# Editing a nanobody against a calcineurin-like phosphoesterase

The target is a calcineurin-like phosphoesterase domain-containing protein from Alphaproteobacteria, and the sequence may represent just one domain of it.

Target sequence: MIVAQVSDIHAAPGNDNMSRLARAVSWLAEVKPDAIVVSGDLIDEGWIEGYAEIGSRLNELNCPVLVVPGNSDNRHALSSAFTNRHGQVDNCEAVHFRAEFGTIRLVGLDTSLSGSAAGDVAQHLDWLKQALDLPGAQSTLIFTHHHVVPCGIPPMDAVIAQGREELSAMLTQRSLRPLAISSGHVHRPMSAALAAIPTHICGSICAANPLWFGGPSVPAVNDPPMIMVHRFAADGLVSSHVGV

The binder is a nanobody (VHH) of 126 residues, numbered sequentially along the chain rather than by an antibody scheme.

Starting design: QVQLVESGGGLVQPGGSLRLSCAASGSDFSNTEYGWYRQAPGKQRELVAHINVDGSTNYADSVKGRFTISRDNAKNTVYLQMNSLKPEDTAVYYCNEEGTLLPGGAIVYYYGLRSWGQGTQVTVSS

The two are predicted to dock like this:
């Protein structure tokens, strides 16, 4: 089973990020993934019409498109475009997903906070526990927008998801742990661990951020549009960063 | 634009029965899972019964053995047969979509923005 992850498109009428997405879709058409996960920050500048254009482009791959919002997204417009749910605007709750592909479970956790670039997992841990407790899964992959392990880039760590200690405690108590947690938000391919659970940060479709640890010099940025491919095989999960 | 219309509520005595109906339109009904929910005054909305695409069912412990969920794919309708009703069953009852079976056998569940109908009032009065 192949799951493609696309993150941080940041599409707006005045930028070229839809063209960068088209490069990723063209490459993915040769891989033929079984599912696509979009790990947040689909649009910029309140361009809610962009959700339909992103959806149309991703639907060319003829597989399920699973989405969580990021800090730049409108939850209502995103949910309307990707989940076929049309609710009242008030009482808009977090937009999580759970998808079952035989014994493989994909879980999307909405980490976004209204009015903030930072995220939170702590308020959603009861929901996450219930989603993980459902029987039938042998392998689980968790997706978030916000990263859950500090990446060392000071402006990005200032807007990390809160509640990482509570998340770590809940996950490490389990007899069957998730294989990984894969996020976006940072606009750079990265790897870390949360209490021995592998974590990934998917690179962005939009222009990458510099790998900068706060020193007086800012390194050059030449990264192409980045995606991830998560491949489930008999031997386990292999997650690959791909430049397109 | 899925629309869900609940009906069949009313006033009954304890031990009585009611049958609720949920008419669905604008959905891929035969590939969609449905749930019945209830909300008592001052309480959170709770799931009481669930029916899968294959017709298999699950129930909350508080209603097991008394309530039966069923579906009629030809009429795009979900039913809740409620027997042996108790005063604590007094609530507004709602139906909603749960998961959708996709081509290739994947089942996708979205949690978040749900469109709720007006519901149907059930009152069990001693």
């Amino acid at each position: 089973m192949i799951v493609a992850q696309v993150s941080d498109i940041h599409a707006a009428p005045g930028n070229d990020n839809m063209s960068r997405l088209a490069r990723a879709v063209s490459w993915l058409a040769e891989v033929k993934p079984d599912a696509i996960v979009v790990s947040g920050d689909l649009i910029d500048e309140g361009w809610i019409e962009g959700y339909a254009e992103i959806g149309s482009r991703l639907n060319e791959l003829n597989c399920p498109v699973l989405v969580v919002p990021g800090n730049s997204d409108n939850r209502h417009a995103l949910s309307s475009a990707f989940t076929n749910r049309h609710g009242q605007v008030d009482n808009c709750e977090a937009v999580h997903f759970r998808a079952e592909f035989g014994t493989i479970r994909l879980v999307g956790l909405d980490t976004s906070l209204s009015g903030s670039a930072a995220g939170d997992v702590a308020q959603h841990l009861d929901w996450l526990k219930q989603a993980l407790d459902l029987p039938g899964a042998q392998s689980t992959l968790i997706f978030t927008h916000h990263h859950v392990v500090p990446c060392g880039i000071p402006p990005m760590d200032a807007v990390i998801a809160q509640g990482r200690e509570e998340l770590s405690a809940m996950l490490t108590q389990r007899s069957l742990r998730p294989l990984a947690i894969s996020s976006g938000h940072v606009h750079r391919p990265m790897s870390a661990a949360l209490a021995a659970i592998p974590t990934h940060i998917c690179g962005s479709i939009c222009a990458a951020n510099p790998l900068w640890f706060g020193g007086p010099s800012v390194p050059a940025v030449n990264d192409p549009p980045m995606i991830m491919v998560h491949r489930f095989a008999a031997d386990g999960l292999v997650s690959s960063h791909v430049g397109v | 634009q899925v629309q869900l219309v609940e009906s069949g509520g009313g006033l009954v005595q304890p031990g009585g029965s009611l049958r609720l109906s949920c008419a669905a339109s604008g959905s891929d009904f035969s590939n969609t899972e449905y749930g019945w929910y209830r909300q008592a005054p001052g309480k959170q909305r709770e799931l009481v019964a669930h029916i899968n695409v294959d017709g298999s069912t699950n129930y909350a412990d508080s209603v097991k053995g008394r309530f039966t969920i069923s579906r009629d794919n030809a009429k795009n309708t979900v039913y809740l047969q409620m027997n042996s009703l108790k005063p604590e069953d007094t609530a507004v009852y709602y139906c909603n979509e749960e998961g959708t079976l996709l081509p290739g056998g994947a089942i996708v569940y979205y949690y978040g923005l749900r469109s709720w109908g007006q519901g149907t009032q059930v009152t069990v009065s001693s």

The site of interest on the target comprises the strand from V95 to F101, neighboring strand residues such as M1 and L66, the loop from T83 to Q88, and helical residues including W127. It offers backbone, hydrophobic side chains and charged groups close together.

All structures and changes in binding described here are computed, and none has been checked by measurement. Each candidate is made from, and compared with, the best design so far. At first that is the starting design, for which the calculation finds no reliable pose.

## Y109P

Proline replaces Y109 in the binder's CDR3, a tyrosine with no assignable contacts while the pose is uncertain. The candidate is a poorer predicted binder, and it too lacks a reliable pose. Proline restricts the backbone and removes its NH, which could be costly if this segment needs to hydrogen-bond.

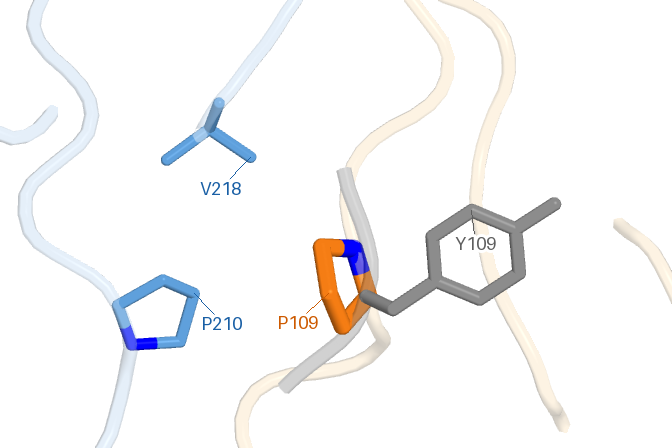
Y109P near target P210 and V218, with the old binder laid onto the new pose, the old side chain gray, the new one orange and target residues blue. Only one of the repeated predictions is pictured each time, with dashes for its possible hydrogen bonds; the description keeps to bonds found in a majority of the models.

## Y111N

Binder Y111, also in CDR3 and without known partners, becomes a small polar asparagine. The calculation disfavors the edit. No dependable pose emerges, so the loss of aromatic surface is only a possible explanation.

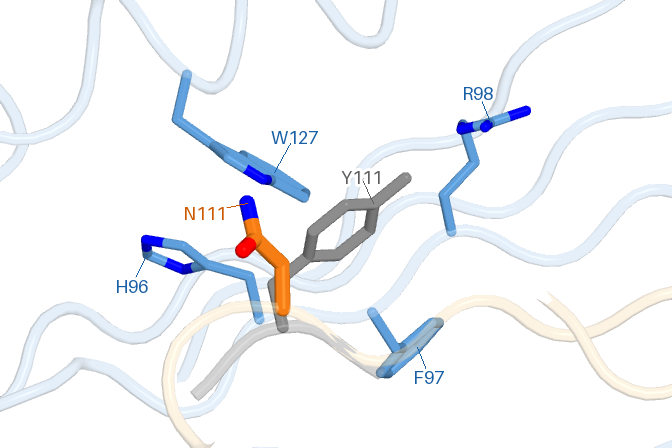
Y111N with target H96, F97, R98 and W127.

## Y109H

Here the still unplaced binder Y109 becomes histidine, a smaller and more polar ring. This candidate is expected to be a weaker binder. Its placement remains uncertain, but keeping a ring is apparently not enough to replace tyrosine.

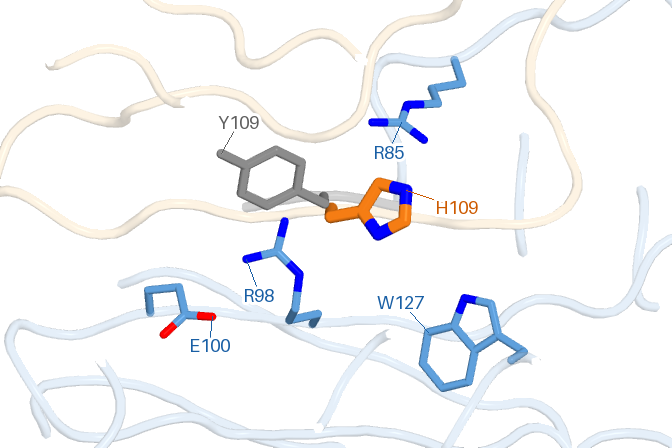
Y109H with target R85, R98, E100 and W127.

## V108T

Binder V108, which has no defined contacts yet, trades a methyl for a hydroxyl. The result is a poorer predicted binder, again without a trustworthy pose. Since the shape hardly changes, the position may prefer a nonpolar side chain.

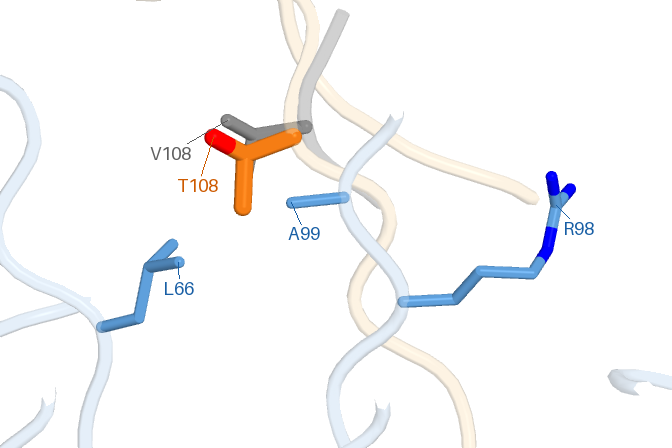
V108T with target L66, R98 and A99.

## Y110F

This edit removes the hydroxyl from binder Y110, whose partners are likewise unknown. It is disfavored by the calculation. The complex stays unresolved, so we cannot tell what the hydroxyl contributes.

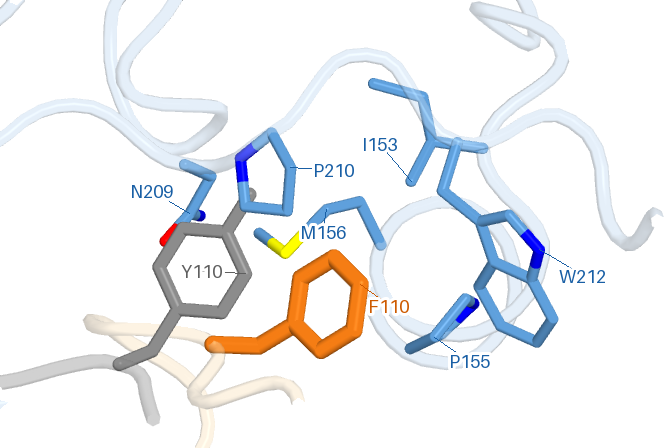
Y110F near target I153, P155, M156 and W212, with the old binder laid onto the new pose.

## Y111E

Glutamate puts a negative charge in place of binder Y111, still unplaced on the target. We get a poorer predicted binder with no convincing pose. As with asparagine, losing the ring may be the cost.

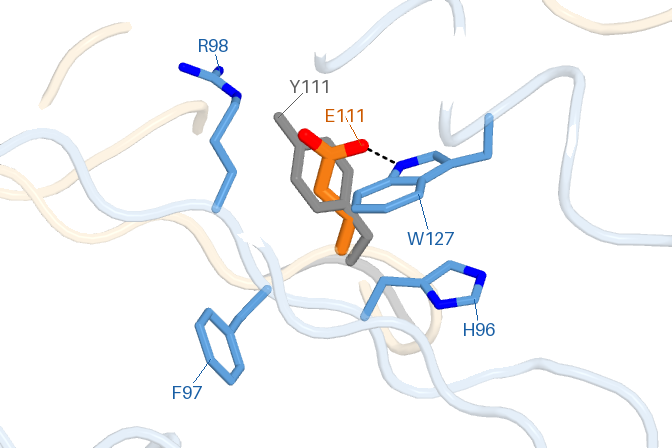
Y111E with target H96, F97, R98 and W127.

## I107Y/Y110I/L113I

In the binder's CDR3, position 107 gains a ring, 110 loses one, and the branch at 113 moves closer to the backbone. None of the old residues has established contacts. The combination is expected to be a weaker binder. The pose is still uncertain, and the effect cannot be assigned to any one edit.

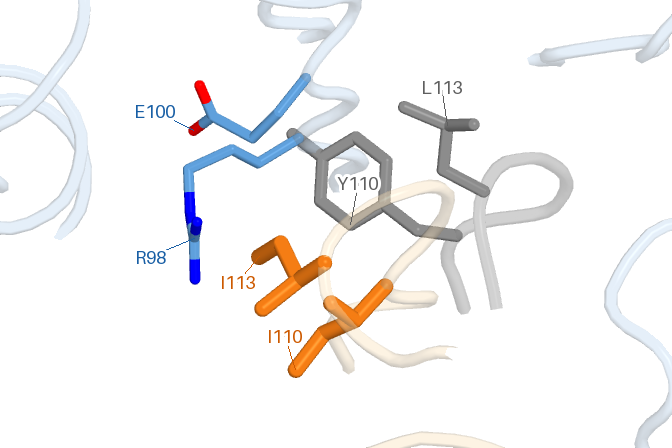
L113I and Y110I near target R98 and E100, with the old binder laid onto the new pose.

## Y111L

Leucine keeps binder position 111 hydrophobic while removing the tyrosine, which still has no assigned partners. The calculation disfavors this candidate and gives it no reliable pose. Hydrophobicity alone seems to be a poor substitute for tyrosine here.

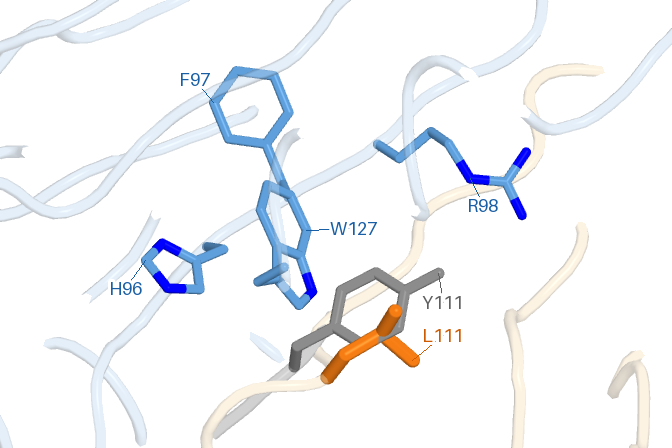
Y111L with target H96, F97, R98 and W127.

## R114Q

Binder R114, late in CDR3 and without defined contacts, becomes neutral glutamine. This candidate is expected to be a much stronger binder and becomes the best design so far.

A pose now emerges, with CDR3 running along the target's strand. Q114 itself only grazes target Q88, so its contacts do not explain the gain. Target R85 is nearby, and removing a positive charge may relieve repulsion and let the loop settle.

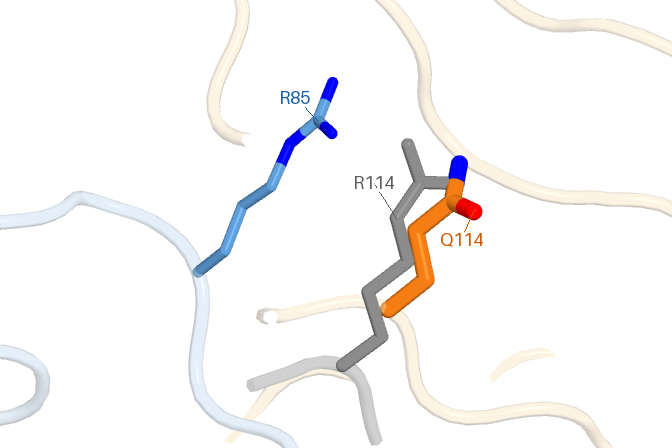
R114Q with target R85.

## N31I/E98D/Y109E

Binder N31, in CDR1, has no persistent target contact. In CDR3, E98 makes a hydrogen bond involving backbone with target R85, while Y109 pairs backbone to backbone with target R98 and packs against it. Changing them to isoleucine, aspartate and glutamate gives a poorer predicted binder.

I31 stays out of contact, and D98 bonds to target R98 instead of R85. E109 keeps the backbone pairing but loses the packing. New framework contacts join binder Q44, L47 and N58 to target D126, L134 and P135, respectively. Meanwhile binder L102 leaves target P64, L113 leaves V95, and Y111 loses a hydrogen bond to R98. The binder may be trading useful CDR3 contacts for peripheral ones, though no single edit can be blamed.

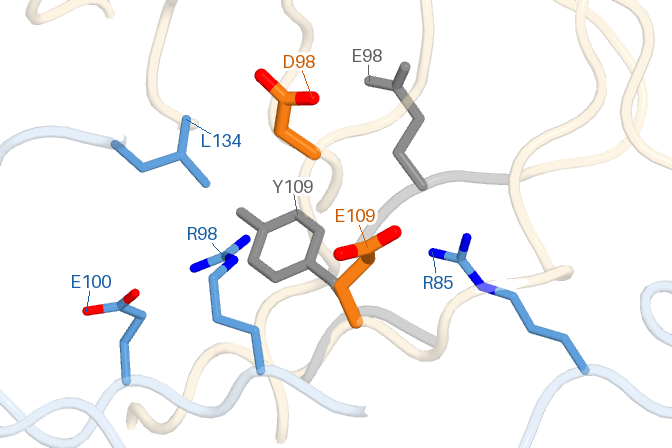
Y109E and E98D with target R85, R98, E100 and L134.

## A106I

Binder A106 packs against target F101, and isoleucine enlarges that CDR3 side chain. The edit is favored by the calculation and joins R114Q in the best design so far.

I106 keeps F101 and also reaches target M1 and P64, while binder Y110 gains packing against target R85. The branched side chain probably fills a hydrophobic patch that alanine only partly covers.

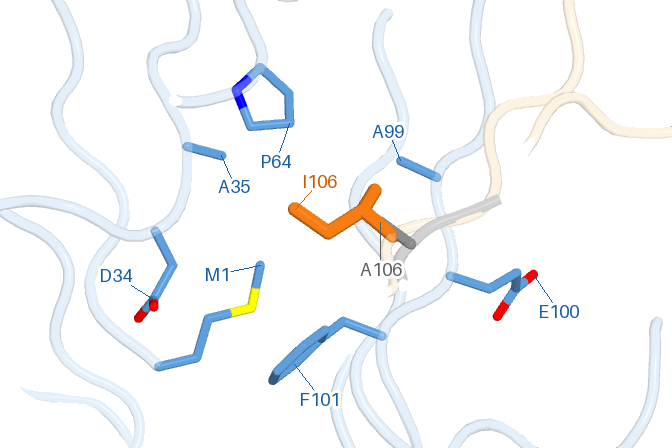
A106I with target M1, D34, P64 and F101.

## Y111I

Binder Y111 now pairs its backbone with target H96 and packs against H96 and W127. With isoleucine in its place, the candidate is expected to be a weaker binder.

I111 still touches both residues and adds target A94, but its backbone bonding shifts to E93 and A94. Binder T100 also loses a hydrogen bond to target R85. The flat ring may help hold the strand in register, which would fit the earlier results for asparagine, glutamate and leucine.

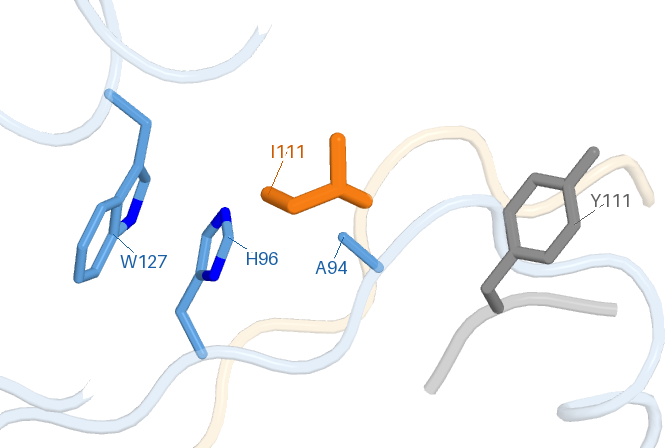
Y111I with target A94, H96 and W127, with the old binder laid onto the new pose.

## G104H

Histidine adds a side chain at binder G104, a CDR3 residue that only brushes target F101. Predicted binding is essentially unchanged, and the glycine stays.

H104 hydrogen-bonds to target D34 and packs against it. The cost of shedding water or losing glycine's flexibility may cancel the benefit of these contacts.

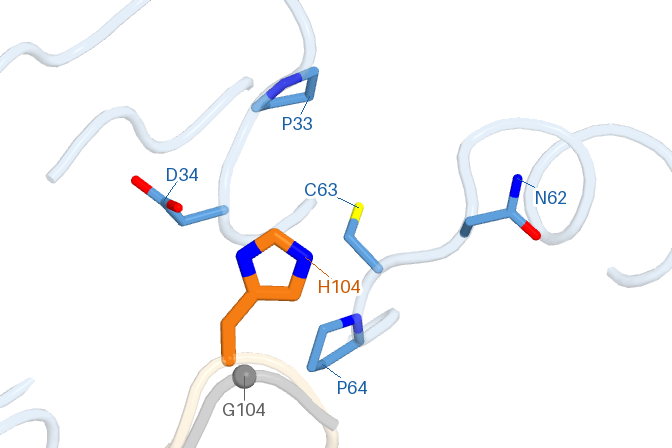
G104H with target P33, D34, N62 and P64.

## T32I/I107T/L113P

Binder T32, in CDR1, makes no lasting target contact. I107 pairs its backbone with target E100, and L113 packs against target S79, T83, R85 and V95. With isoleucine, threonine and proline in their places, the candidate is a better predicted binder, and all three edits enter the best design so far.

I32 remains out of contact and T107 preserves the pairing. P113 gives up leucine's partners, makes backbone hydrogen bonds with target H86 and G87, and packs on G87 and E93. Binder E97 loses its salt bridge and packing with target R85 but hydrogen-bonds to N84. Binder E98 loses its backbone bond to R85 as Y110 gains one, and Y111 adds packing on target F97.

Proline may shape the end of CDR3 to follow the target's loop, but its contribution cannot be separated from those of the other edits.

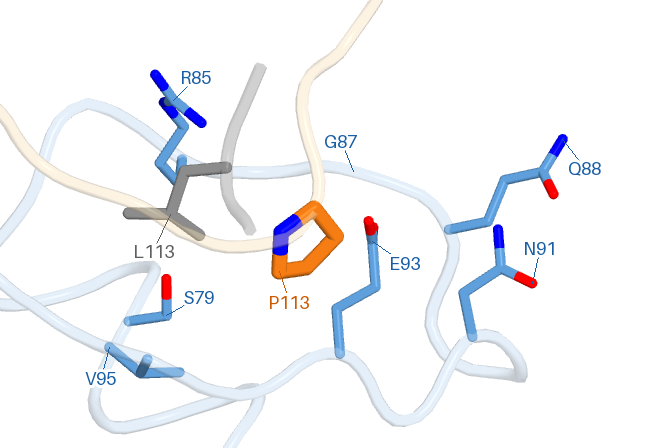
L113P with target S79, R85, G87, E93 and V95.

## I106Y

Tyrosine replaces binder I106, which sits against target M1, P64 and F101. The calculation strongly disfavors the edit, and the pose is no longer reliable. Taken with alanine and isoleucine, this suggests a patch of limited size, where a long ring with a polar tip fits badly.

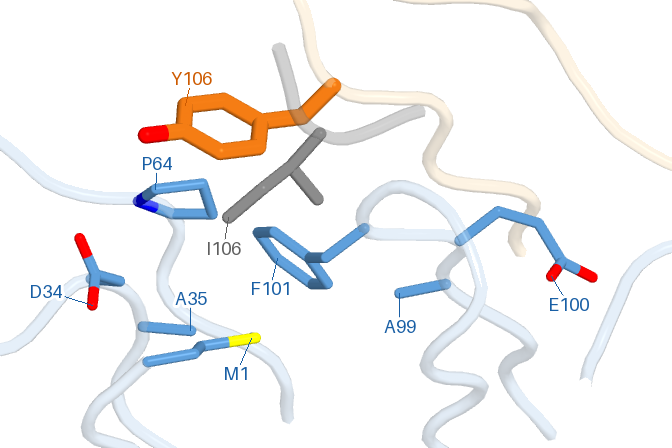
I106Y with target M1, D34, P64 and F101.

## What the target wants from a binder

The best design overall carries T32I/A106I/I107T/L113P/R114Q. It is expected to be a much stronger binder than the starting design, although its modelled interface is only moderately confident.

Final design: QVQLVESGGGLVQPGGSLRLSCAASGSDFSNIEYGWYRQAPGKQRELVAHINVDGSTNYADSVKGRFTISRDNAKNTVYLQMNSLKPEDTAVYYCNEEGTLLPGGITVYYYGPQSWGQGTQVTVSS

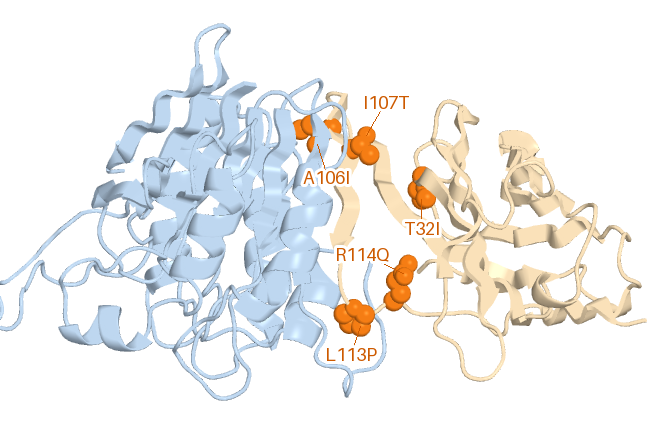
The final complex, with the target pale blue, the binder pale orange and the side chains that differ from the start as orange spheres.

The predictions favor a CDR3 that lies along the target's strand, with binder T107, Y109 and Y111 pairing backbone to backbone with target E100, R98 and H96. Tyrosine is preferred over every replacement tried at 109, where it packs on target R98, and at 111, where it meets H96, F97 and W127. Binder Y110 rests on target T83 and F97, and V108 on L66, and the calculation favors leaving both alone.

At one end of this strand, a medium-sized aliphatic residue at binder position 106 suits target M1, P64 and F101, with binder L102 also covering P64. At the other, binder G112, P113 and S115 hydrogen-bond along target R85 to G87, and neutral Q114 packs on R85. Proline at 113 and threonine at 107 are supported only as part of a combined edit.

The predictions argue against arginine at binder position 114, tyrosine at 106, threonine at 108, and replacing the tyrosines at 109 to 111. They also give no reason to add contacts for their own sake, since reaching target D34 from binder position 104 brings no computed gain.